# Shaping a minibinder to the edge of a strand

How does a small protein hold on to a surface that is part exposed backbone, part grease and part charge? This site on bacterial 7-carboxy-7-deazaguanine synthase offers a strand with hydrogen bonds to satisfy, flanked by aromatic and aliphatic side chains and by loops carrying acidic groups. A binder has to cover the nonpolar patches while finding partners for the polar groups it takes out of water.

The target sequence is: MLITKGDELKIVYPQDGLDPSNFLDLDFEVFSLQPMDNPEYKNNLKQSLHYCRTHPEWRLSLQTHKYLQVP

The starting minibinder, 87 residues long, is: MEKDIAVYFNLRKDPDDPKKERFAIFLFDPEDGKPYIIIDASFEKEKAKEVLEKLYEKFVKIVKENEEALKTLEESFKKVLKKAEEQ

Here is the predicted structure of the unmutated complex.
Amino acid sequence: MLITKGDELKIVYPQDGLDPSNFLDLDFEVFSLQPMDNPEYKNNLKQSLHYCRTHPEWRLSLQTHKYLQVP
Amino acid sequence: MEKDIAVYFNLRKDPDDPKKERFAIFLFDPEDGKPYIIIDASFEKEKAKEVLEKLYEKFVKIVKENEEALKTLEESFKKVLKKAEEQ
């Protein structure tokens, strides 16, 4: 049996003007937050974890996919 | 983000599942020049048009006060929709 992911929406968190709850009406099986990778990463991780703990629809993602890198 | 936001869309075949597409939206900070991924979606090919249209609507609301970013978003979105319709 080949195990494949269901449809997934991943949002980098936090972003000004972006509320993740506004995306829950989209037809995805998995919703994930990924902490923004910048100098504030420790705080971004803390905020992302807190959001996921208080919003059970969201899971935390810590992986970066190489094929998402652009020139 | 201060003045300009560069927006880039990337739609391609999912390398792990030939039945799926991946769609990513990147924003560039013009002062930093480093791209980052804002949204990364993985979905069945048959859902591509619906998913792209709904994501577009949400992203327009996010960038609505930045006229240059809005133009870029609209132009890039048309190209991505055309690509999705071509198979």

All structures and outcomes here are computed predictions, and none has been tested in the laboratory.

In the starting model, the binder's third strand pairs with the backbone of target E8, K10 and V12. Its first helix lies across target L18, F23, L26 and F28, while its first two strands face the target's tail around Y67. Each variant is built on the best design so far, called the working design, and compared with it.

## The paired strand and its flanks

The binder change F43K is expected to reduce affinity greatly. F43, on the third strand, rests against target D7 and F28, whereas the lysine variant cannot be placed on the target with confidence. A positive charge might seem a good match for D7, but it probably cannot replace a broad nonpolar face against F28. The phenylalanine stays.

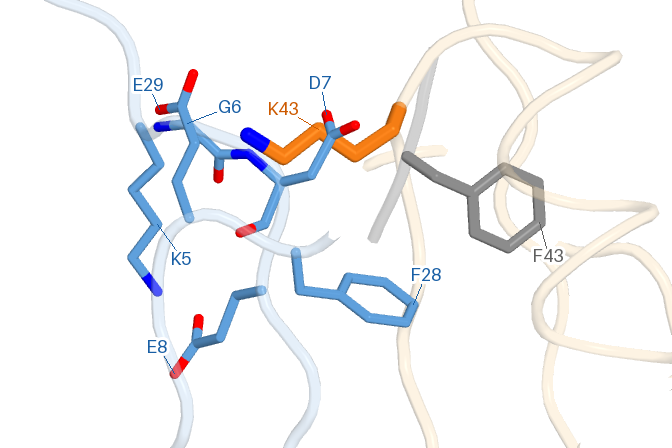
F43K is laid onto the earlier design's pose, with the old side chain in gray, the new one in orange and target residues, including D7, E8 and F28, in blue. Throughout, dashed lines are the polar contacts of just the one model drawn; some don't hold up in repeat predictions, and the text doesn't count them.

R12Y, on the binder's first strand, leaves predicted affinity about the same. The arginine lies against target Y67, and the tyrosine meets Q69 instead, while binder N10 gains a hydrogen bond to the Q69 backbone. This looks like an even exchange, and the working design keeps R12.

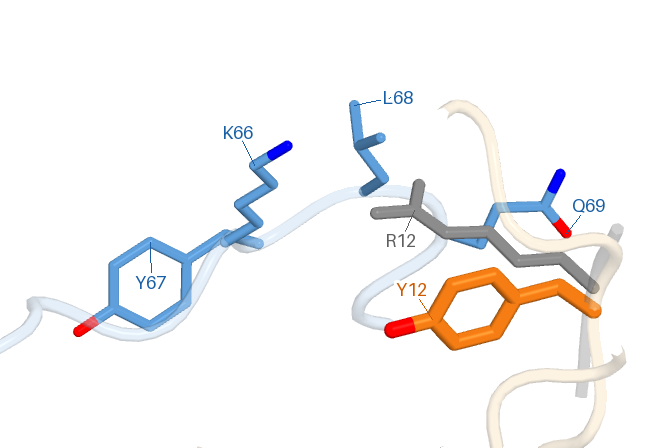
R12Y is shown beside target K66, Y67, L68 and Q69.

Together, R22Y, I38K and F43V are expected to reduce affinity. Binder position 22 loses its contact with target Y67. Position 38 keeps its backbone pairing with target V12 but leaves Q15 to lie against V12 and L68, and the smaller valine at 43 still reaches target F28. Thinner coverage of the two aromatic rings may be the cost, though the changes cannot be judged separately. None is kept.

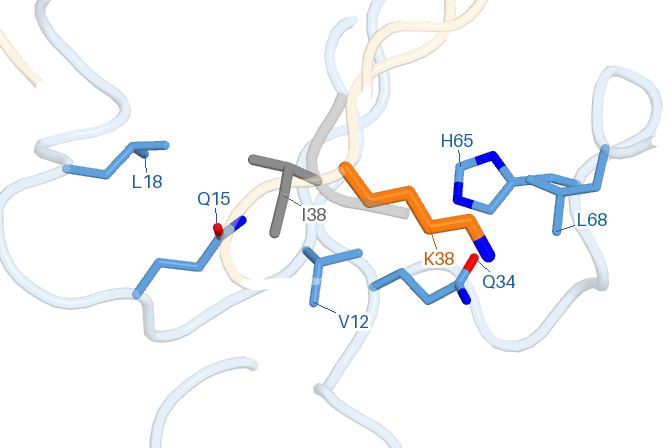
I38K is shown with target V12, Q15, H65 and L68.

S42V, on the third strand, is expected to enhance affinity. Both residues pair with target E8 through the backbone, but valine adds side-chain contact with it. Nearby, binder I39 and A41 now meet target I11 and L9, although a few contacts farther away disappear. Valine branches close to the backbone and favors extended strands, so it may steady the paired edge. S42V enters the working design.

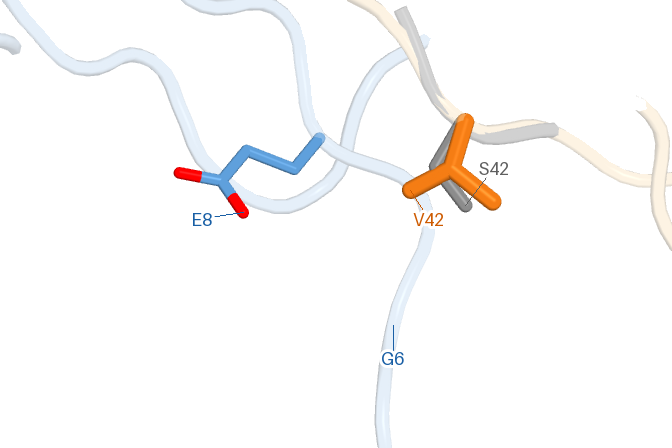
S42V is shown next to target G6 and E8.

## The helix face and outlying positions

A large reduction in affinity is predicted for V42L, K58Y and F59W combined. On the binder's helix, K58 forms a salt bridge with target D25. Tyrosine gives this up and bonds to the backbone of target G17 and D19, while tryptophan at 59 keeps target L18 but loses F23.

The whole binder shifts, so that positions 42 and 38 no longer pair with target E8 and V12, and binder Y36 takes over at V12. The bulkier side chains may not fit the original strand alignment, and the variant is set aside.

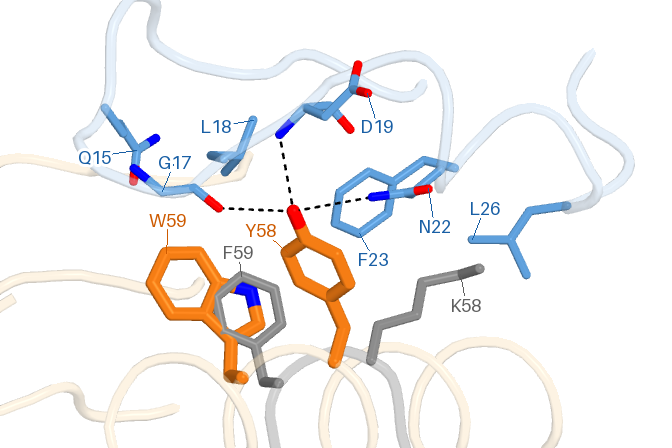
K58Y and F59W are shown among target G17, L18, D19, N22 and F23.

P30L is expected to make little difference to affinity. In this binder loop, neither proline nor leucine makes lasting contact with the target, so the added nonpolar surface has nothing obvious to cover. P30 remains.

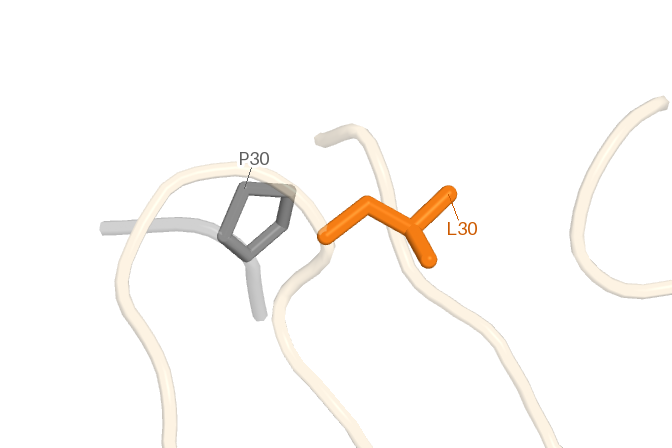
P30L is shown with no target residue close enough to draw.

Y8L, on the first strand, is expected to enhance affinity. Binder Y8 touched target V70 in the starting model, but it has no stable contact in the working design, and neither does leucine. Elsewhere, binder R12 gains a hydrogen bond to the backbone of target Y67, and binder R22 and D40 bond to that of target K66. Leucine may help the sheet settle against the target's tail, though its own contacts do not explain the gain. Y8L is carried forward with S42V.

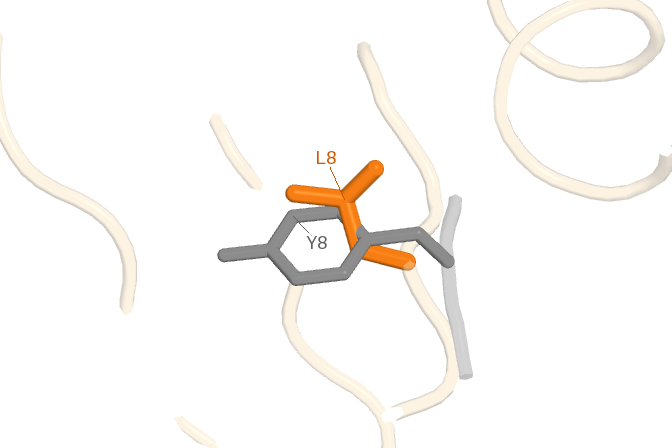
Y8L is shown with no target residue within drawing range.

## The sheet against the target's tail

Combining I37M, V51Y and F59M is expected to reduce affinity sharply. Binder I37 nestles among target H65, Y67 and L68, whereas methionine only grazes V12 and L68. Methionine at 59 loses target L18 and F23. Tyrosine at 51 keeps target F28 and adds hydrogen bonds to the backbone of G6 and D27, but the binder moves on the target. The new bonds apparently cannot repay the lost packing, and all three changes are dropped.

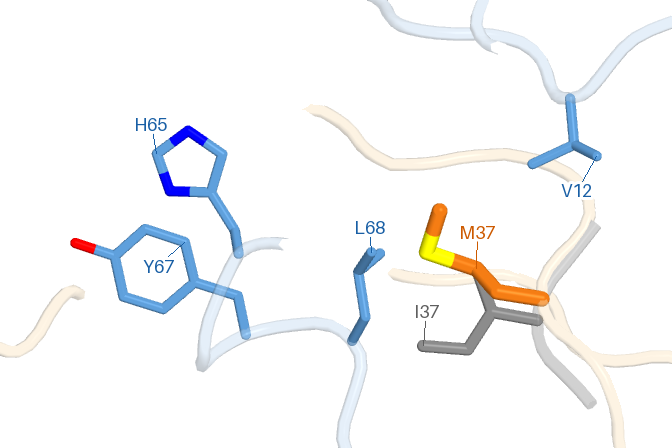
I37M is shown with target V12, H65, Y67 and L68.

With F26R, on the second strand, predicted affinity falls steeply. The phenylalanine lies against target Y67, while arginine finds no lasting partner, and binder R12 loses its hold on Y67 too. The ring probably forms part of a nonpolar seat for that tyrosine, which a flexible, charged side chain would supply poorly. F26 is retained.

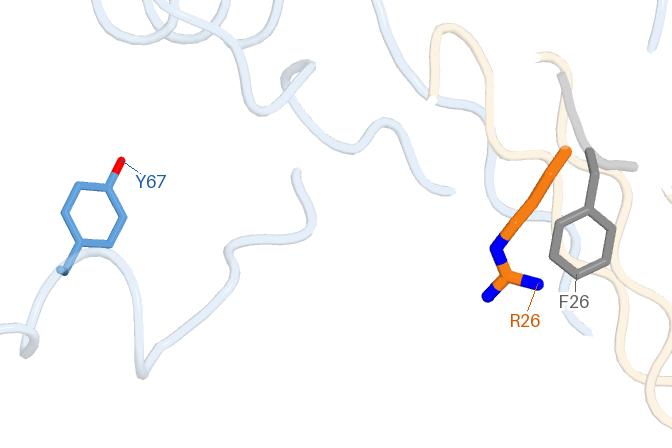
F26R is shown beside target Y67.

## The charged rim

K58R is expected to reduce affinity greatly. Arginine preserves both the salt bridge to target D25 and the hydrogen bond to the N22 backbone. However, lysine also lies along target N22, F23 and L26, and arginine keeps only F23 of these. Some contacts with the target's tail vanish as well. Lysine's slim hydrocarbon stem may matter alongside its charge, and it stays in the working design.

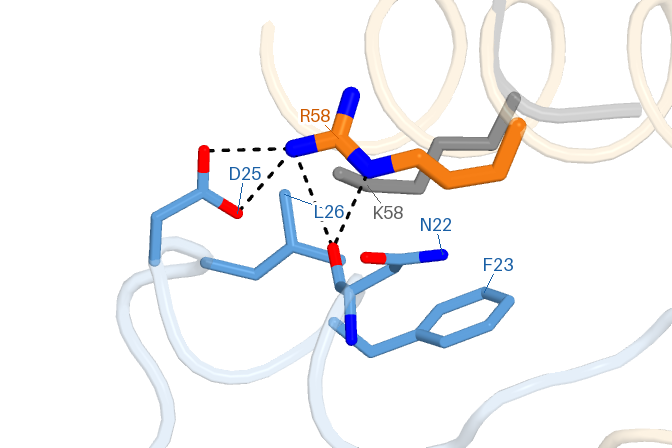
K58R is shown with target N22, F23, D25 and L26.

R12F lowers predicted affinity. In the working design, binder R12 rests on target Y67 and donates hydrogen bonds to the backbone of Y67 and Q69. A phenylalanine side chain cannot make those bonds and only brushes Y67, and binder R22 also loses contacts with the tail. The earlier tyrosine at 12 may have been tolerated because the arginine had not yet formed these bonds. R12 is kept.

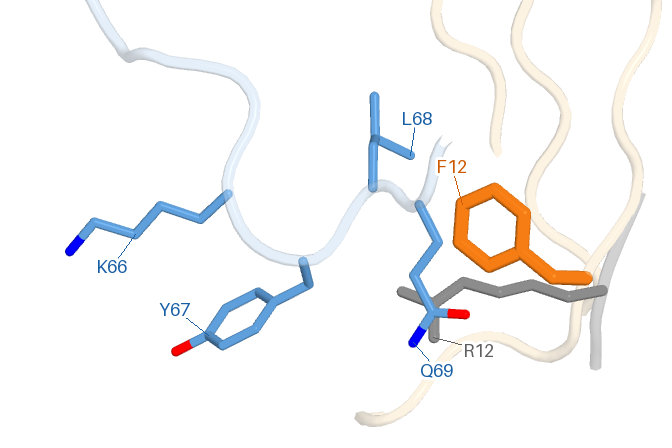
R12F is shown near target K66, Y67, L68 and Q69.

For E44L, on the third strand, a large drop in affinity is expected. Binder E44 sits close to the like charge of target D7, yet its backbone forms a hydrogen bond with that residue. Leucine removes the repulsion but loses the bond and scarcely reaches D7, while contacts with target K66 and Y67 are also lost. Why the side chain matters so much is unclear from these contacts. The change is discarded.

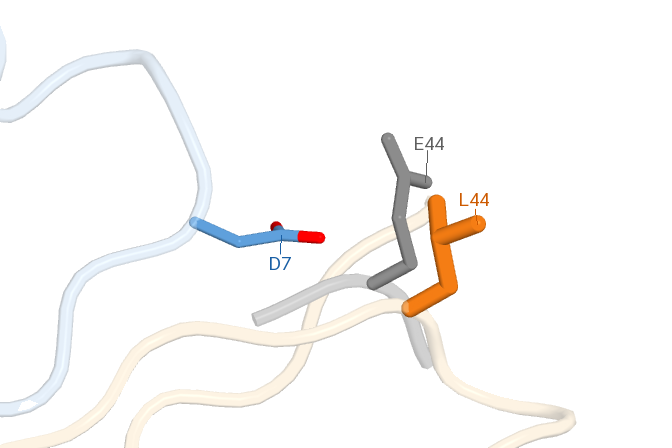
E44L is shown next to target D7.

## The nonpolar patch under the helix

The variant carrying V42K, K58L and I62S is expected to reduce affinity. Lysine at 42 keeps the backbone pairing with target E8 but loses valine's side-chain contact. Leucine at 58 still touches target N22 and F23, without the hydrogen bond, the D25 salt bridge or the L26 contact. Serine at 62 remains against target L18 but offers less nonpolar surface. Any of these could contribute, and none is adopted.

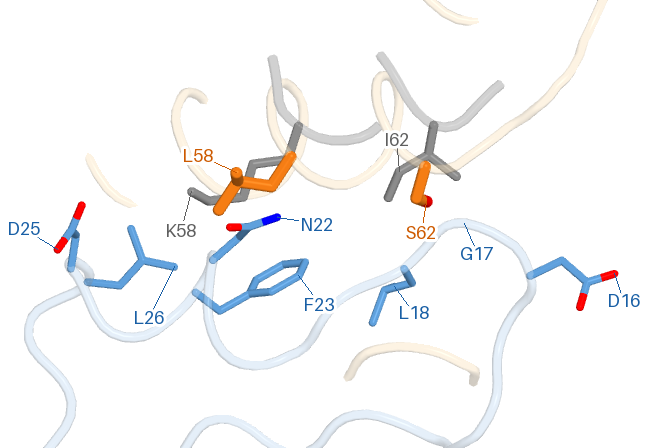
K58L and I62S are shown with target L18, N22, F23, D25 and L26.

Reduced affinity is also predicted for K54S, on the binder's helix. The lysine leans on target L26, which the short serine hardly reaches, and binder R22 loses contacts at the tail. With no salt bridge to the target, K54 probably serves as a hydrocarbon cover for L26, and it is left in place.

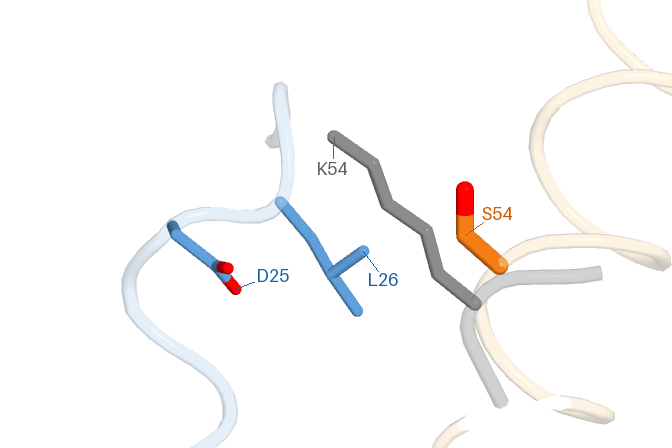
K54S is shown beside target D25 and L26.

F43L is expected to reduce affinity. Leucine touches the same target residues as phenylalanine, D7 and F28, although binder R12 and R22 lose hydrogen bonds to the tail. The local contacts do not explain the difference, but a preference for a broad, flat ring would also fit the lysine and valine variants at this position. F43 stays.

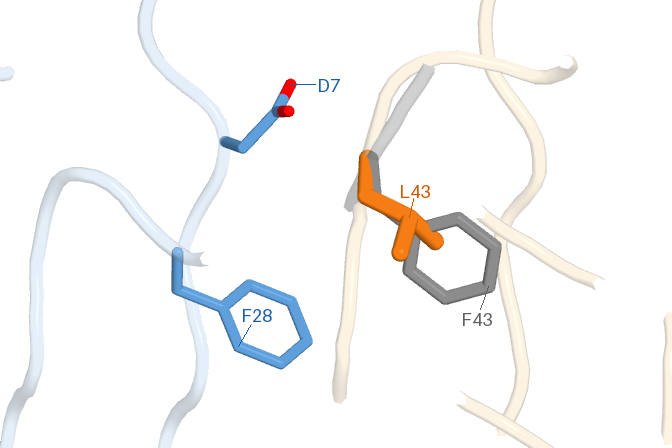
F43L is shown with target D7 and F28.

## The middle of the sheet

Made together, Y36Q, D40E and F59Y are expected to enhance affinity. Binder D40 already pairs with the target K10 backbone, touches H65 and bonds to the backbone of K66 and Y67. Glutamate, one carbon longer, keeps all this and adds a salt bridge to K10, a hydrogen bond to H65 and packing against K66 and Y67.

Tyrosine at 59 preserves the ring's contacts with target L18 and F23 while adding a hydrogen bond to Q15. Glutamine at 36 just skims target M36 and D37, where tyrosine had no stable contact. Despite a little packing lost at binder I39 and V42, the new polar partners plausibly explain the gain, though no single change can be credited. All three join the working design.

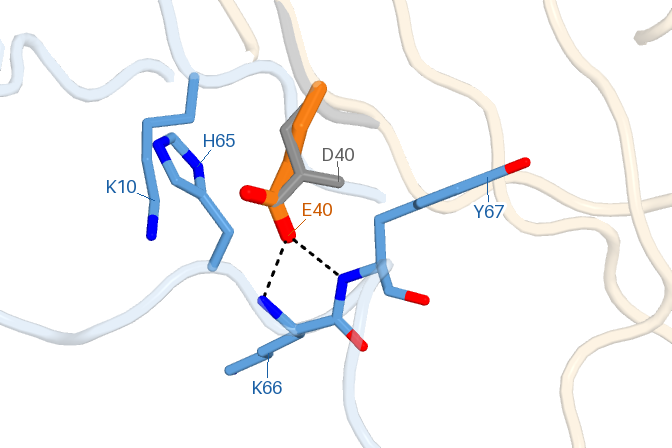
D40E is shown among target K10, H65, K66 and Y67.

F23Y, on the binder's second strand, is expected to reduce affinity substantially. The phenylalanine only grazes target Y67, and tyrosine makes no lasting contact, yet binder R12 and R22 lose hydrogen bonds to the tail's backbone. The extra hydroxyl may disturb the binder's own packing, since so small a direct contact hardly accounts for the result. The change is not kept.

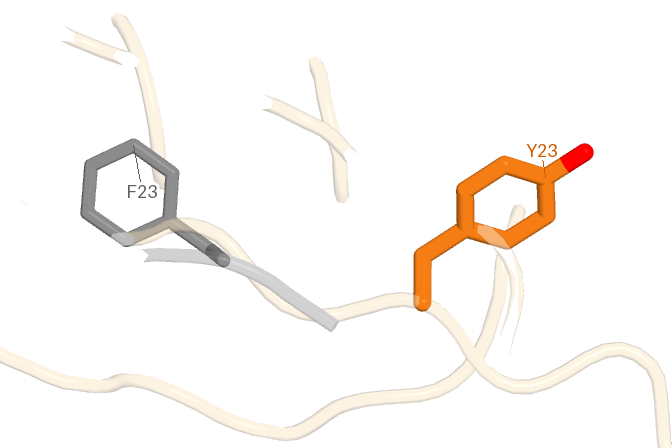
F23Y is shown with the old binder laid onto the new pose and no target residue close enough to draw.

With I39L, F43L and E44R, predicted affinity is greatly reduced. Leucine at 39 keeps target I11 and adds L9, and leucine at 43 still meets target D7 and F28. Arginine at 44 retains the backbone bond to D7 and removes the like-charge pairing. These local contacts look harmless, but binder R12 loses its grip on target Y67 and Q69. F43L was unfavorable alone and may bear part of the cost. The working design is unchanged.

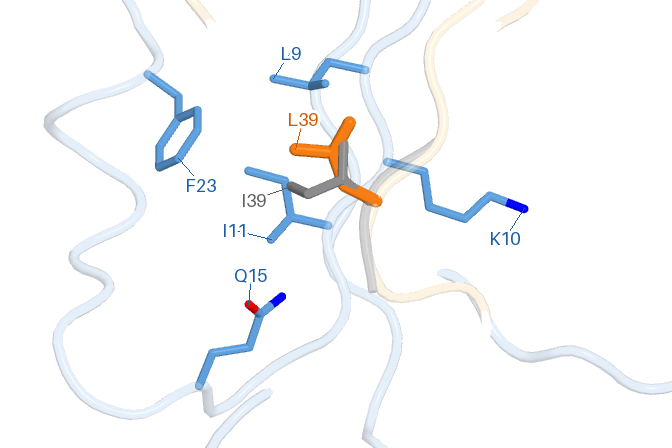
I39L is shown with target L9, K10, I11, Q15 and F23.

## The interface as a whole

The best design overall carries Y8L, Y36Q, D40E, S42V and F59Y. Its interface is modelled with confidence, and its predicted affinity is far better than that of the starting design.

Its sequence is: MEKDIAVLFNLRKDPDDPKKERFAIFLFDPEDGKPQIIIEAVFEKEKAKEVLEKLYEKYVKIVKENEEALKTLEESFKKVLKKAEEQ

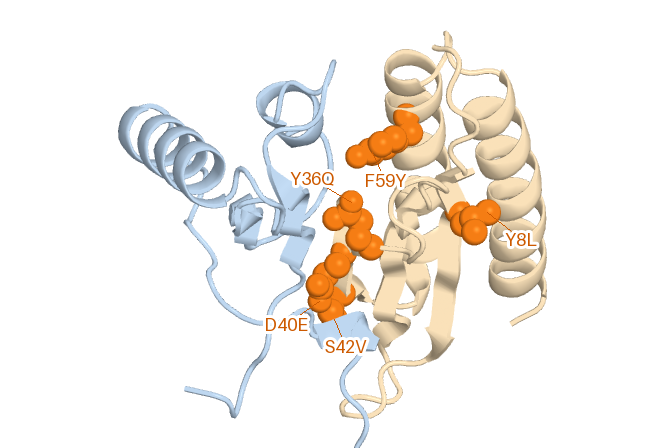
The final complex is shown with the target in pale blue, the binder in pale orange and the side chains that differ from the start as orange spheres.

The predictions favor a binder whose positions 38, 40 and 42 pair with the backbone of target V12, K10 and E8. Along that strand, they favor valine at 42 and phenylalanine at 43, against target F28. Glutamate at 40, reaching target K10 and H65, and tyrosine at 59, reaching target Q15, are supported as part of a set with glutamine at 36.

On the helix, the models prefer lysines at 54 and 58, whose long stems cover target L26, with binder K58 also bridging to target D25. Around target Y67, they favor phenylalanine at 26, packing from binder I37, and arginines at 12 and 22 that bond to the tail's backbone, apparently with indirect help from leucine at 8.

The predictions argue against putting charges in place of the binder's rings at 26 and 43, adding a hydroxyl at 23, or combining bulky changes that shift the binder on the target. They also give no support to replacing binder E44 merely to relieve its charge, or to treating arginine as interchangeable with lysine at 58.